The starting design is a 64-residue minibinder, two helices joined by a long loop, set against a BrxA family protein from Vibrio cholerae.

Target sequence: IHQDHELLIKKIYLSDAPLIDKKFCFLWHLCLNNRLFREVTTQVFSKVYFTGRAQISQDDIIAFLKDKMSSEGPDFPQWSEDTLYRVATKYLSLMTKFDFVTVGRGKSFNHIRPTPEALVLFVYFSNLFSPEIKSIFEHELLPASFIAKEDIQDRFKKLSMKGFFDMSFNGVALNVELTHTYKDICDALYS

Starting binder: MKKEEKFENKLEKIDKLLATFFPGASNAGIYPNYKYTEEDDELDKEFFKAIDEIMELLESEDEE

The two are predicted to dock like this:
Amino acid sequence: IHQDHELLIKKIYLSDAPLIDKKFCFLWHLCLNNRLFREVTTQVFSKVYFTGRAQISQDDIIAFLKDKMSSEGPDFPQWSEDTLYRVATKYLSLMTKFDFVTVGRGKSFNHIRPTPEALVLFVYFSNLFSPEIKSIFEHELLPASFIAKEDIQDRFKKLSMKGFFDMSFNGVALNVELTHTYKDICDALYS
Amino acid sequence: MKKEEKFENKLEKIDKLLATFFPGASNAGIYPNYKYTEEDDELDKEFFKAIDEIMELLESEDEE
Repeated sequence: IHQDHELLIKKIYLSDAPLIDKKFCFLWHLCLNNRLFREVTTQVFSKVYFTGRAQISQDDIIAFLKDKMSSEGPDFPQWSEDTLYRVATKYLSLMTKFDFVTVGRGKSFNHIRPTPEALVLFVYFSNLFSPEIKSIFEHELLPASFIAKEDIQDRFKKLSMKGFFDMSFNGVALNVELTHTYKDICDALYS
Repeated sequence: MKKEEKFENKLEKIDKLLATFFPGASNAGIYPNYKYTEEDDELDKEFFKAIDEIMELLESEDEE
């Protein structure tokens, strides 16, 4: 798994993929490697984006972290207000590096929409993270795909028809099976 | 140094610094009772520098 993760991100970097696709893959790389980044991205940043709000603030992230501290039990970190604020500030500063939000005190959302090719790569990254979870609806990373909830099934069905992964619906779960290896998928997408 | 090795080295540095950048956090969990120190401020600067450098590497691959 670790070796396949390194192989995939390296192949994407060396490929003819457009910059925006490489940036999304780097985002997903960070999500795979850090629980706090992953959870804030999937449970706060993406969620706020899809509410239609123009901006995100440190308070949105701090509220999430405080809820986690109160709900996760005595072994979860009890960070000071200063630590919470610094973590939230650093998260938003990092997201400016992806061009997902504007630089400065007001973090206004830019338009966030992965290309079809990037979404195929999202499926491969999600399989790297949790290969035992076959249903895309249940996948922890799904909000980091930046697909509106009502569009998920249609967008992924269209991508599966291109042959980069198989998709099936059993009435409850929308299951995904890879048809390419992590070694080969980038060449298939961008050659 | 090959550009592939440059990318791998920079990515490895980012991955190592990420746990301290988000203090007390790792892929598996979040460490309890973390408090910021002055050393953390310097590590944060190193992290953002590494991020800027990898973004430059990504952009240079699109220049043709």

All structures and binding effects described here are predicted by computation, and none has been measured.

The binder's first helix runs from target Lys10 and Tyr13 past Phe26 to Asn34. Just beyond it, binder Phe22 sits among target Leu36, Phe37, Tyr91 and Leu94. The second helix returns across target Leu94 and Phe26, with aspartates pairing with target Arg86, Lys90 and Lys97. Each candidate is made from, and compared with, the best design so far, called the baseline.

## Candidate 1

F7L/A28Q/E61G/E64R leaves predicted affinity about the same. In the first helix, Leu7 keeps the phenylalanine's contact with target Tyr13 but exchanges Ile9 for Leu14. Binder Gly61 gives up packing against target Tyr13, binder Arg64 gains a salt bridge to target Asp16, and loop residue Gln28 finds no lasting partner. Gains and losses may cancel, and the baseline stays.

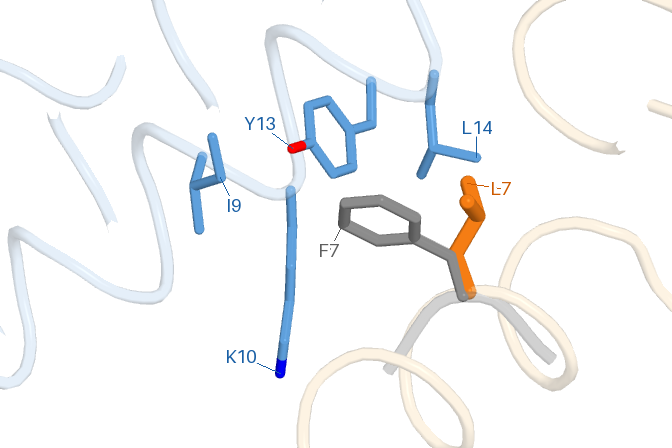
F7L beside target Ile9, Lys10, Tyr13 and Leu14, with the old side chain gray, the new one orange and target residues blue. In every panel, a dashed line is a polar contact in that particular model; a bond that most other predictions lack is treated as absent in the text.

## Candidate 2

With P23H/I54F, the modelled interface is no better or worse, and neither mutation is kept. Loop position 23 only grazes the target as either residue. In the second helix, Phe54 meets target Phe26 just as isoleucine does, so the larger side chain reaches no new partner.

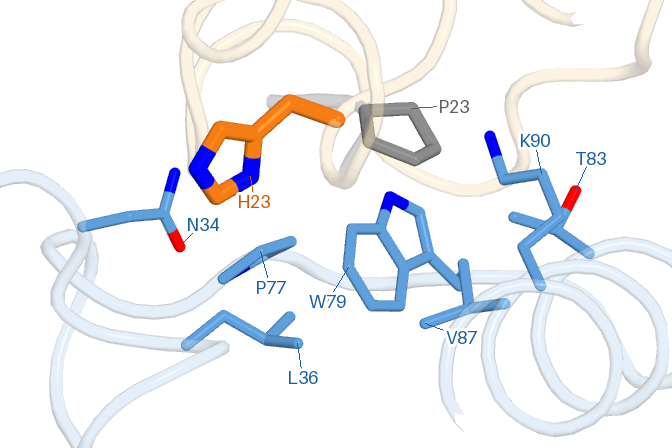
P23H with target residues including Asn34, Trp79 and Val87.

## Candidate 3

A19K/A25Q is predicted to make little difference to binding and is set aside. Lys19, in the binder's first helix, has no stable contact. In the loop, Gln25 loses alanine's packing against target Leu36 and merely brushes Asn33, suggesting that this small contact contributes little.

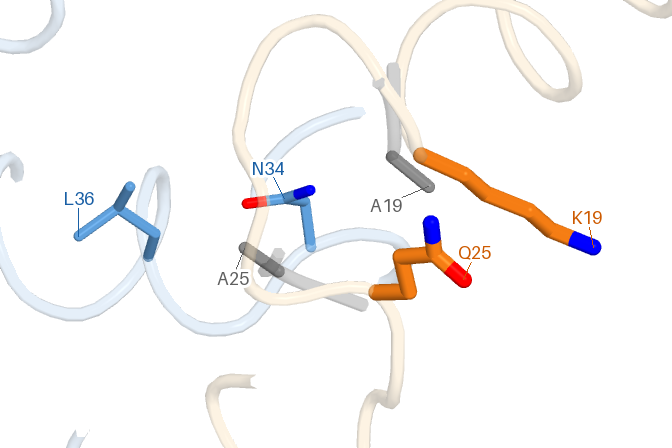
A25Q and A19K with target Asn34 and Leu36.

## Candidate 4

Predicted affinity holds steady with K3E/I30L, so the starting design remains the baseline. Binder position 3 skims target Tyr13 with either charge. In the loop, Leu30 loses isoleucine's contact with target Phe76 at no evident net cost.

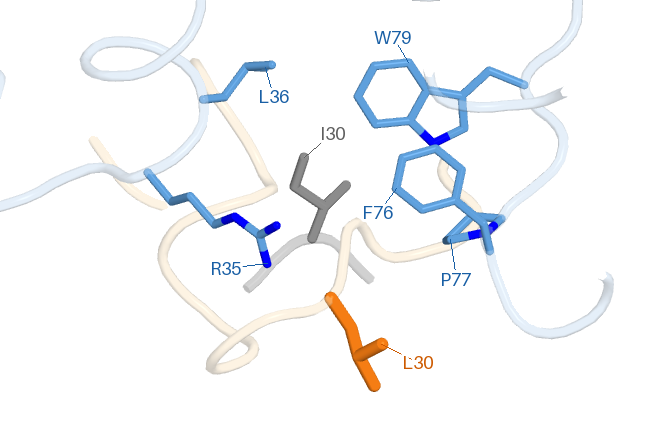
I30L with target Arg35, Leu36, Phe76, Pro77 and Trp79.

## Candidate 5

With E8D/L18F/L58F/E61A, the modelled interface improves. Where binder Leu18 lies against the polar target residues Asn33 and Asn34, Phe18 reaches hydrophobic Leu30, Phe37 and Leu94 and makes a backbone hydrogen bond to Asn34. In the second helix, Phe58 adds target Phe26 to its neighbours Tyr13 and Lys22. Binder Asp8 preserves the salt bridge to target Lys10, and binder Ala61 still meets target Tyr13.

Fuller hydrophobic packing by the two rings is a plausible cause, though no mutation is tested alone. All four enter the baseline.

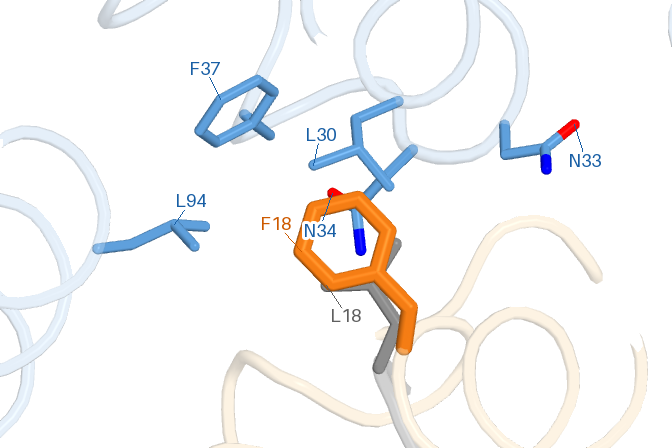
L18F among target Leu30, Asn33, Asn34, Phe37 and Leu94.

## Candidate 6

K2T/F18L/I30Y/M55L brings no appreciable change in predicted affinity and is not retained. Binder Leu18 lets go of target Phe37 and Leu94, binder Leu55 loses target Phe26, and binder position 2 stays out of contact. In the loop, however, Tyr30 settles against target Arg35, Leu36, Lys68 and Phe76 and hydrogen-bonds to Glu39, while binder Phe22 picks up target Tyr91 and Leu94. These gains may offset the thinner helical packing.

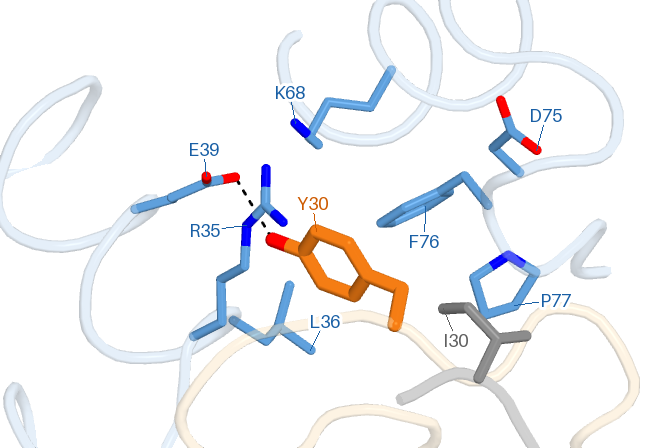
I30Y, with the old binder laid onto the new pose, near target residues including Arg35, Glu39, Lys68 and Phe76.

## Candidate 7

E4K/I54F is predicted to impair binding and is rejected. Glu4, early in the binder's first helix, forms a salt bridge with target Lys10; lysine replaces that attraction with a like charge and also loses target Leu14. Binder Phe54 still meets target Phe26. Since I54F is tolerated in candidate 2, the charge reversal is the likelier cause, although the baseline has changed since then.

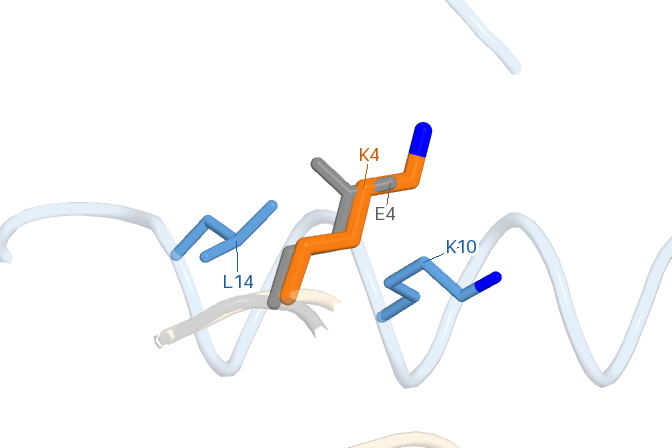
E4K beside target Lys10 and Leu14.

## Candidate 8

Predicted affinity decreases with F22G/P23S, and the baseline stands. At the start of the binder's loop, Phe22 contacts target Asn34, Leu36, Phe37, Trp79 and Val87, while the backbone of binder Pro23 hydrogen-bonds to target Trp79. Neither replacement holds any contact. Removing the ring probably vacates a hydrophobic pocket, and both mutations may make the loop more flexible.

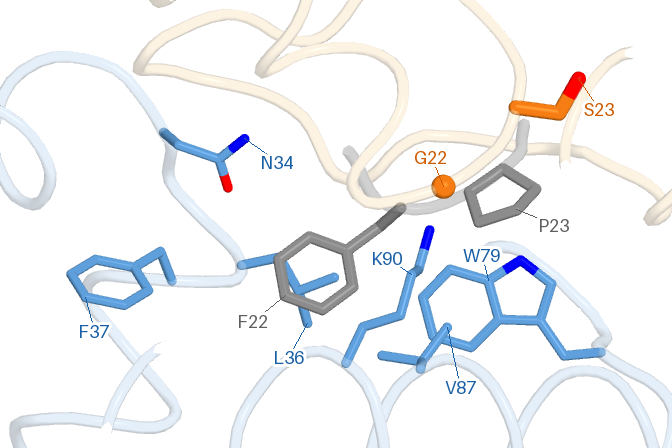
F22G and P23S with target Asn34, Leu36, Phe37, Trp79, Val87 and Lys90.

## Candidate 9

The modelled interface fares about equally with E4P/F21M/I30M/Y34R, which is not carried forward. Binder Pro4 forfeits the salt bridge to target Lys10. At the end of the first helix, Met21 keeps the backbone hydrogen bond to target Lys90 but loses Tyr91 and Leu94. Loop residues Met30 and Arg34 make little or no contact. Binder Lys2 does gain a hydrogen bond to the backbone of target Leu14, but the contacts do not fully explain why so many losses are tolerated.

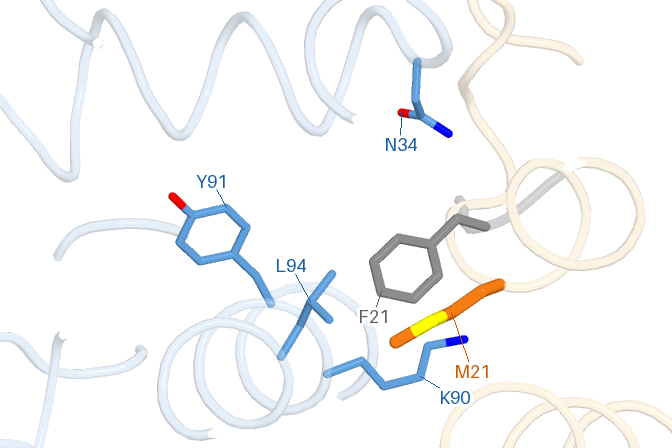
F21M with target Asn34, Lys90, Tyr91 and Leu94.

## Candidate 10

With F7P/D8N/I30M/Y36E, the modelled interface deteriorates sharply, and the set is discarded. Binder Pro7 loses the ring's packing against target Ile9, Lys10 and Tyr13, and may distort the first helix. Neighbouring Asn8 cannot form a salt bridge with target Lys10. In the loop, Glu36 loses tyrosine's hydrogen bond to target Lys90, and Met30 leaves the patch around target Phe76. The whole binder shifts, so the damage cannot be assigned to one mutation.

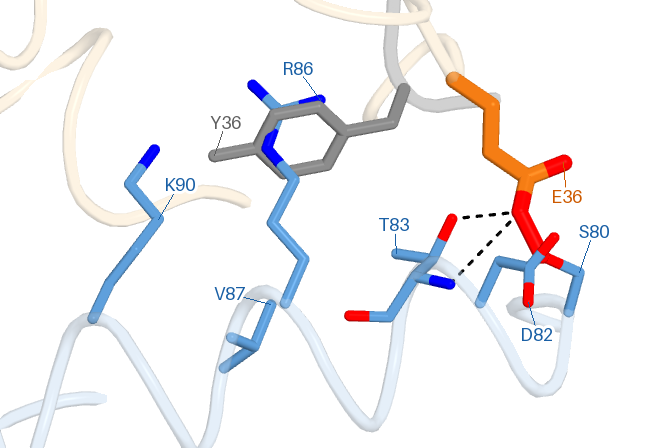
Y36E with target residues including Asp82, Thr83, Arg86 and Lys90.

## Candidate 11

F7Y/F21Q/P23F/Y36R is predicted to impair binding severely and is dropped. Binder Arg36 brings a positive charge close to target Arg86 and Lys90, while polar Gln21 on the binder abandons target Tyr91 and Leu94. Binder Tyr7 loses target Ile9 and Lys10, and loop residue Phe23 makes only glancing contact. Repulsion and lost hydrophobic packing may both contribute, and the binder again changes position.

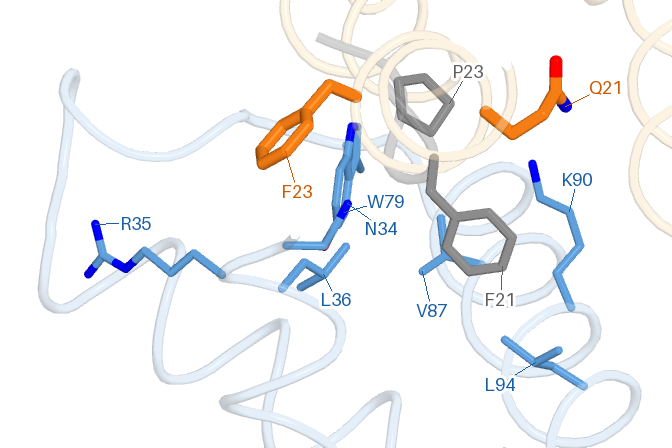
P23F and F21Q with target residues including Asn34, Leu36, Trp79, Lys90 and Leu94.

## Candidate 12

F18L/F22M/N27D/I51V leaves predicted binding essentially unchanged, so the baseline is kept. Binder Met22 covers much of the phenylalanine's site, touching target Leu36, Phe37, Val87 and Tyr91, which suggests that a flexible hydrophobic chain can serve here. In the second helix, Val51 retains target Phe26, Leu94 and Lys97. Binder Leu18 again falls short of target Phe37 and Leu94, and binder Asp27 only brushes target Arg35.

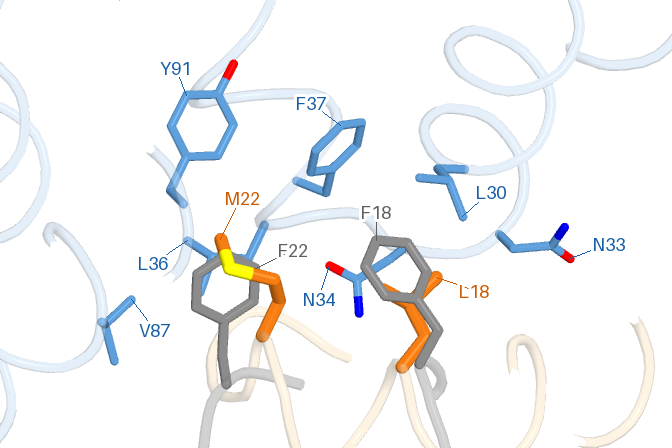
F22M and F18L with target residues including Leu30, Asn34, Leu36, Phe37 and Tyr91.

## Candidate 13

Predicted affinity decreases steeply with L11E/L57F, and neither mutation is kept. Leu11, in the binder's first helix, rests against target Ile9 and His29; glutamate leaves both, and the binder moves. In the second helix, Phe57 has only a tenuous contact with target Tyr13. The cost of burying a carboxylate is a likely explanation, though the bulkier residue at 57 may share the blame.

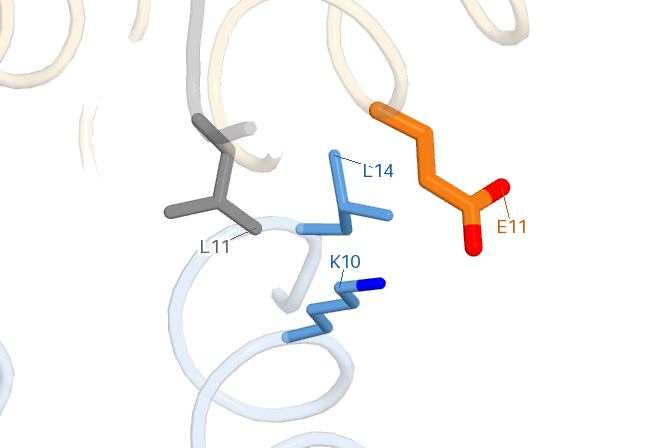
L11E, with the old binder laid onto the new pose, near target Lys10 and Leu14.

## Candidate 14

A25I/D62T is predicted to improve binding. In the loop, Ile25 offers target Pro77 a larger hydrophobic surface than alanine does. Nearby, binder Pro23 gains packing against target Trp79 and Val87, and binder Pro32 against target Pro74. At the end of the second helix, Thr62 gives up aspartate's hydrogen bond to the backbone of target Leu19 but touches both Pro18 and Leu19.

A better-seated loop and added nonpolar contact at the helix end could each help. Both mutations join the baseline.

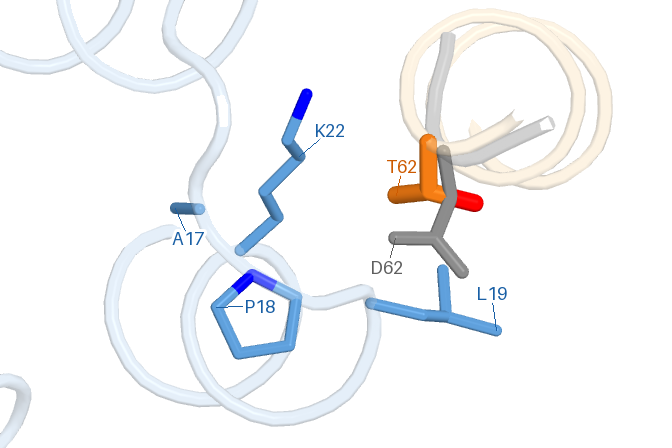
D62T beside target Ala17, Pro18, Leu19 and Lys22.

## Candidate 15

The modelled interface deteriorates greatly with K3F/L11M/D44E/F58M, which is rejected. In the second helix, the longer Glu44 pairs with target Arg86 in place of Lys90, and in the first, Phe3 loses target Tyr13. Yet binder Met58 keeps the ring's partners, and binder Met11 adds target Tyr13 and Phe26. The displaced salt bridge or a poorer fit of the methionines may matter, but the contacts do not account for so large a decline.

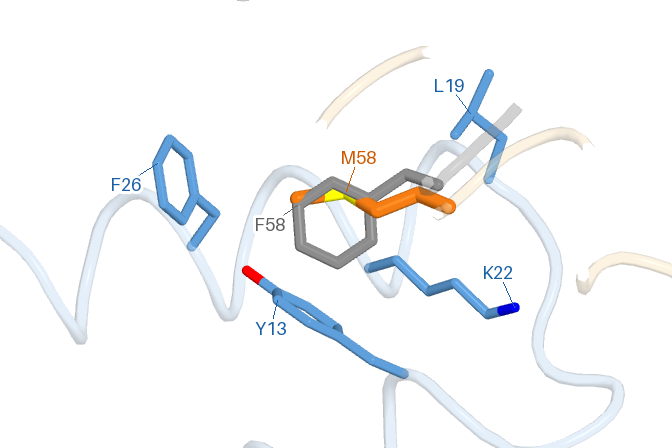
F58M with target Tyr13, Leu19, Lys22 and Phe26.

## Candidate 16

With I30V/D41E, predicted affinity decreases and the baseline stays. Loop residue Val30 loses isoleucine's contacts with target Asp75, Phe76 and Pro77, and Glu41 in the second helix loses the salt bridge to target Arg86. Each mutation changes a side chain by just one carbon, yet either could be responsible: similar chemistry does not guarantee similar geometry.

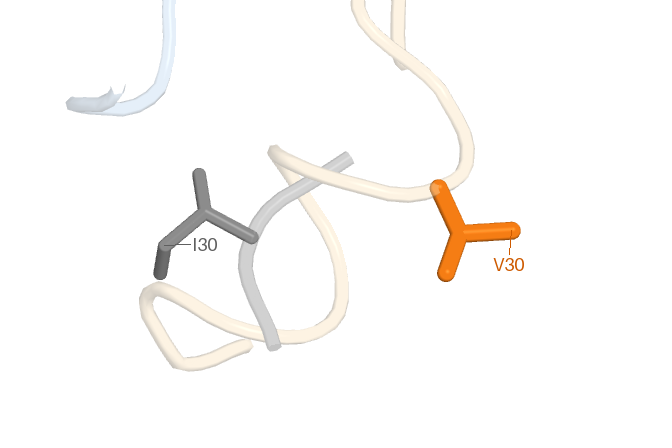
I30V, with the old binder laid onto the new pose and no target residue close enough to be drawn.

## Candidate 17

F18L/I30V is predicted to impair binding and is not adopted. Binder Leu18 loses target Leu30, Phe37 and Leu94, while binder Val30 again disengages, and binder Phe22 loses target Trp79 and Val87. Valine is common to this decline and the previous one, which casts suspicion on it. However, leucine and methionine at 30 also leave target Phe76 in candidates that hold level, so the cost probably depends on the surrounding sequence.

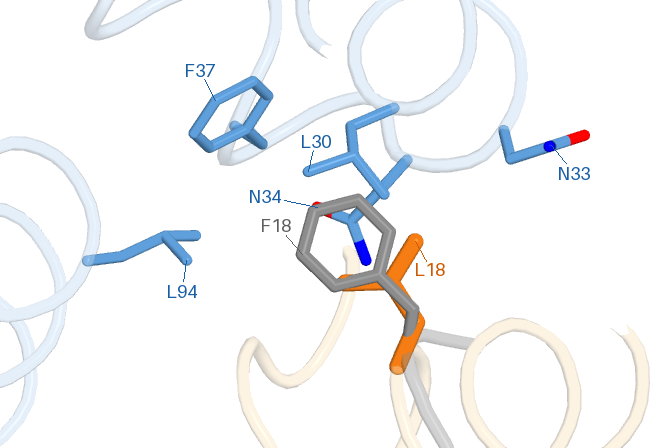
F18L among target Leu30, Asn33, Asn34, Phe37 and Leu94.

## The resulting design

The best design is candidate 14, which carries E8D/L18F/A25I/L58F/E61A/D62T relative to the start. Its predicted binding is far better than the starting design's, and its interface is modelled with confidence.

Final binder: MKKEEKFDNKLEKIDKLFATFFPGISNAGIYPNYKYTEEDDELDKEFFKAIDEIMELFESATEE

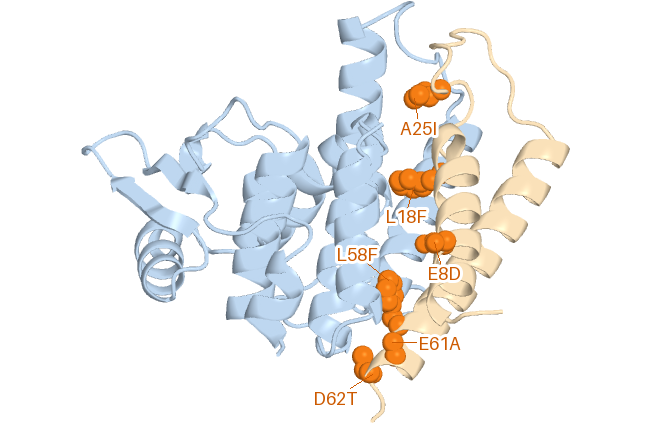
The whole final complex, with the target pale blue, the binder pale orange and side chains that differ from the start as orange spheres.

The predictions favor a broad hydrophobic face built from both helices and the loop. Binder Phe7 and Phe58 cover target Tyr13, binder Leu11 meets target His29, and binder Ile14, Ile51, Ile54 and Met55 surround target Phe26. Binder Phe18 and Phe22 fill the region around target Phe37, although leucine at 18 and methionine at 22 are tolerated in some combinations. Loop residues Pro23, Ile25 and Ile30 supply nonpolar contacts along target Asp75 to Trp79, and binder Thr62 suits target Pro18 and Leu19.

Around this face, the predictions favor acidic side chains opposite the target's basic ones: binder Glu4 and Asp8 at target Lys10, and binder aspartates 41, 44 and 52 at target Arg86, Lys90 and Lys97, respectively.

What to avoid is inferred from combined mutations. The predictions disfavor binders with a positive charge at 4 or 36, proline at 7, a carboxylate at 11, or a loop stripped of its packing at 22 and 23. They also favor keeping isoleucine over valine at 30, and aspartate over glutamate at 41 and 44.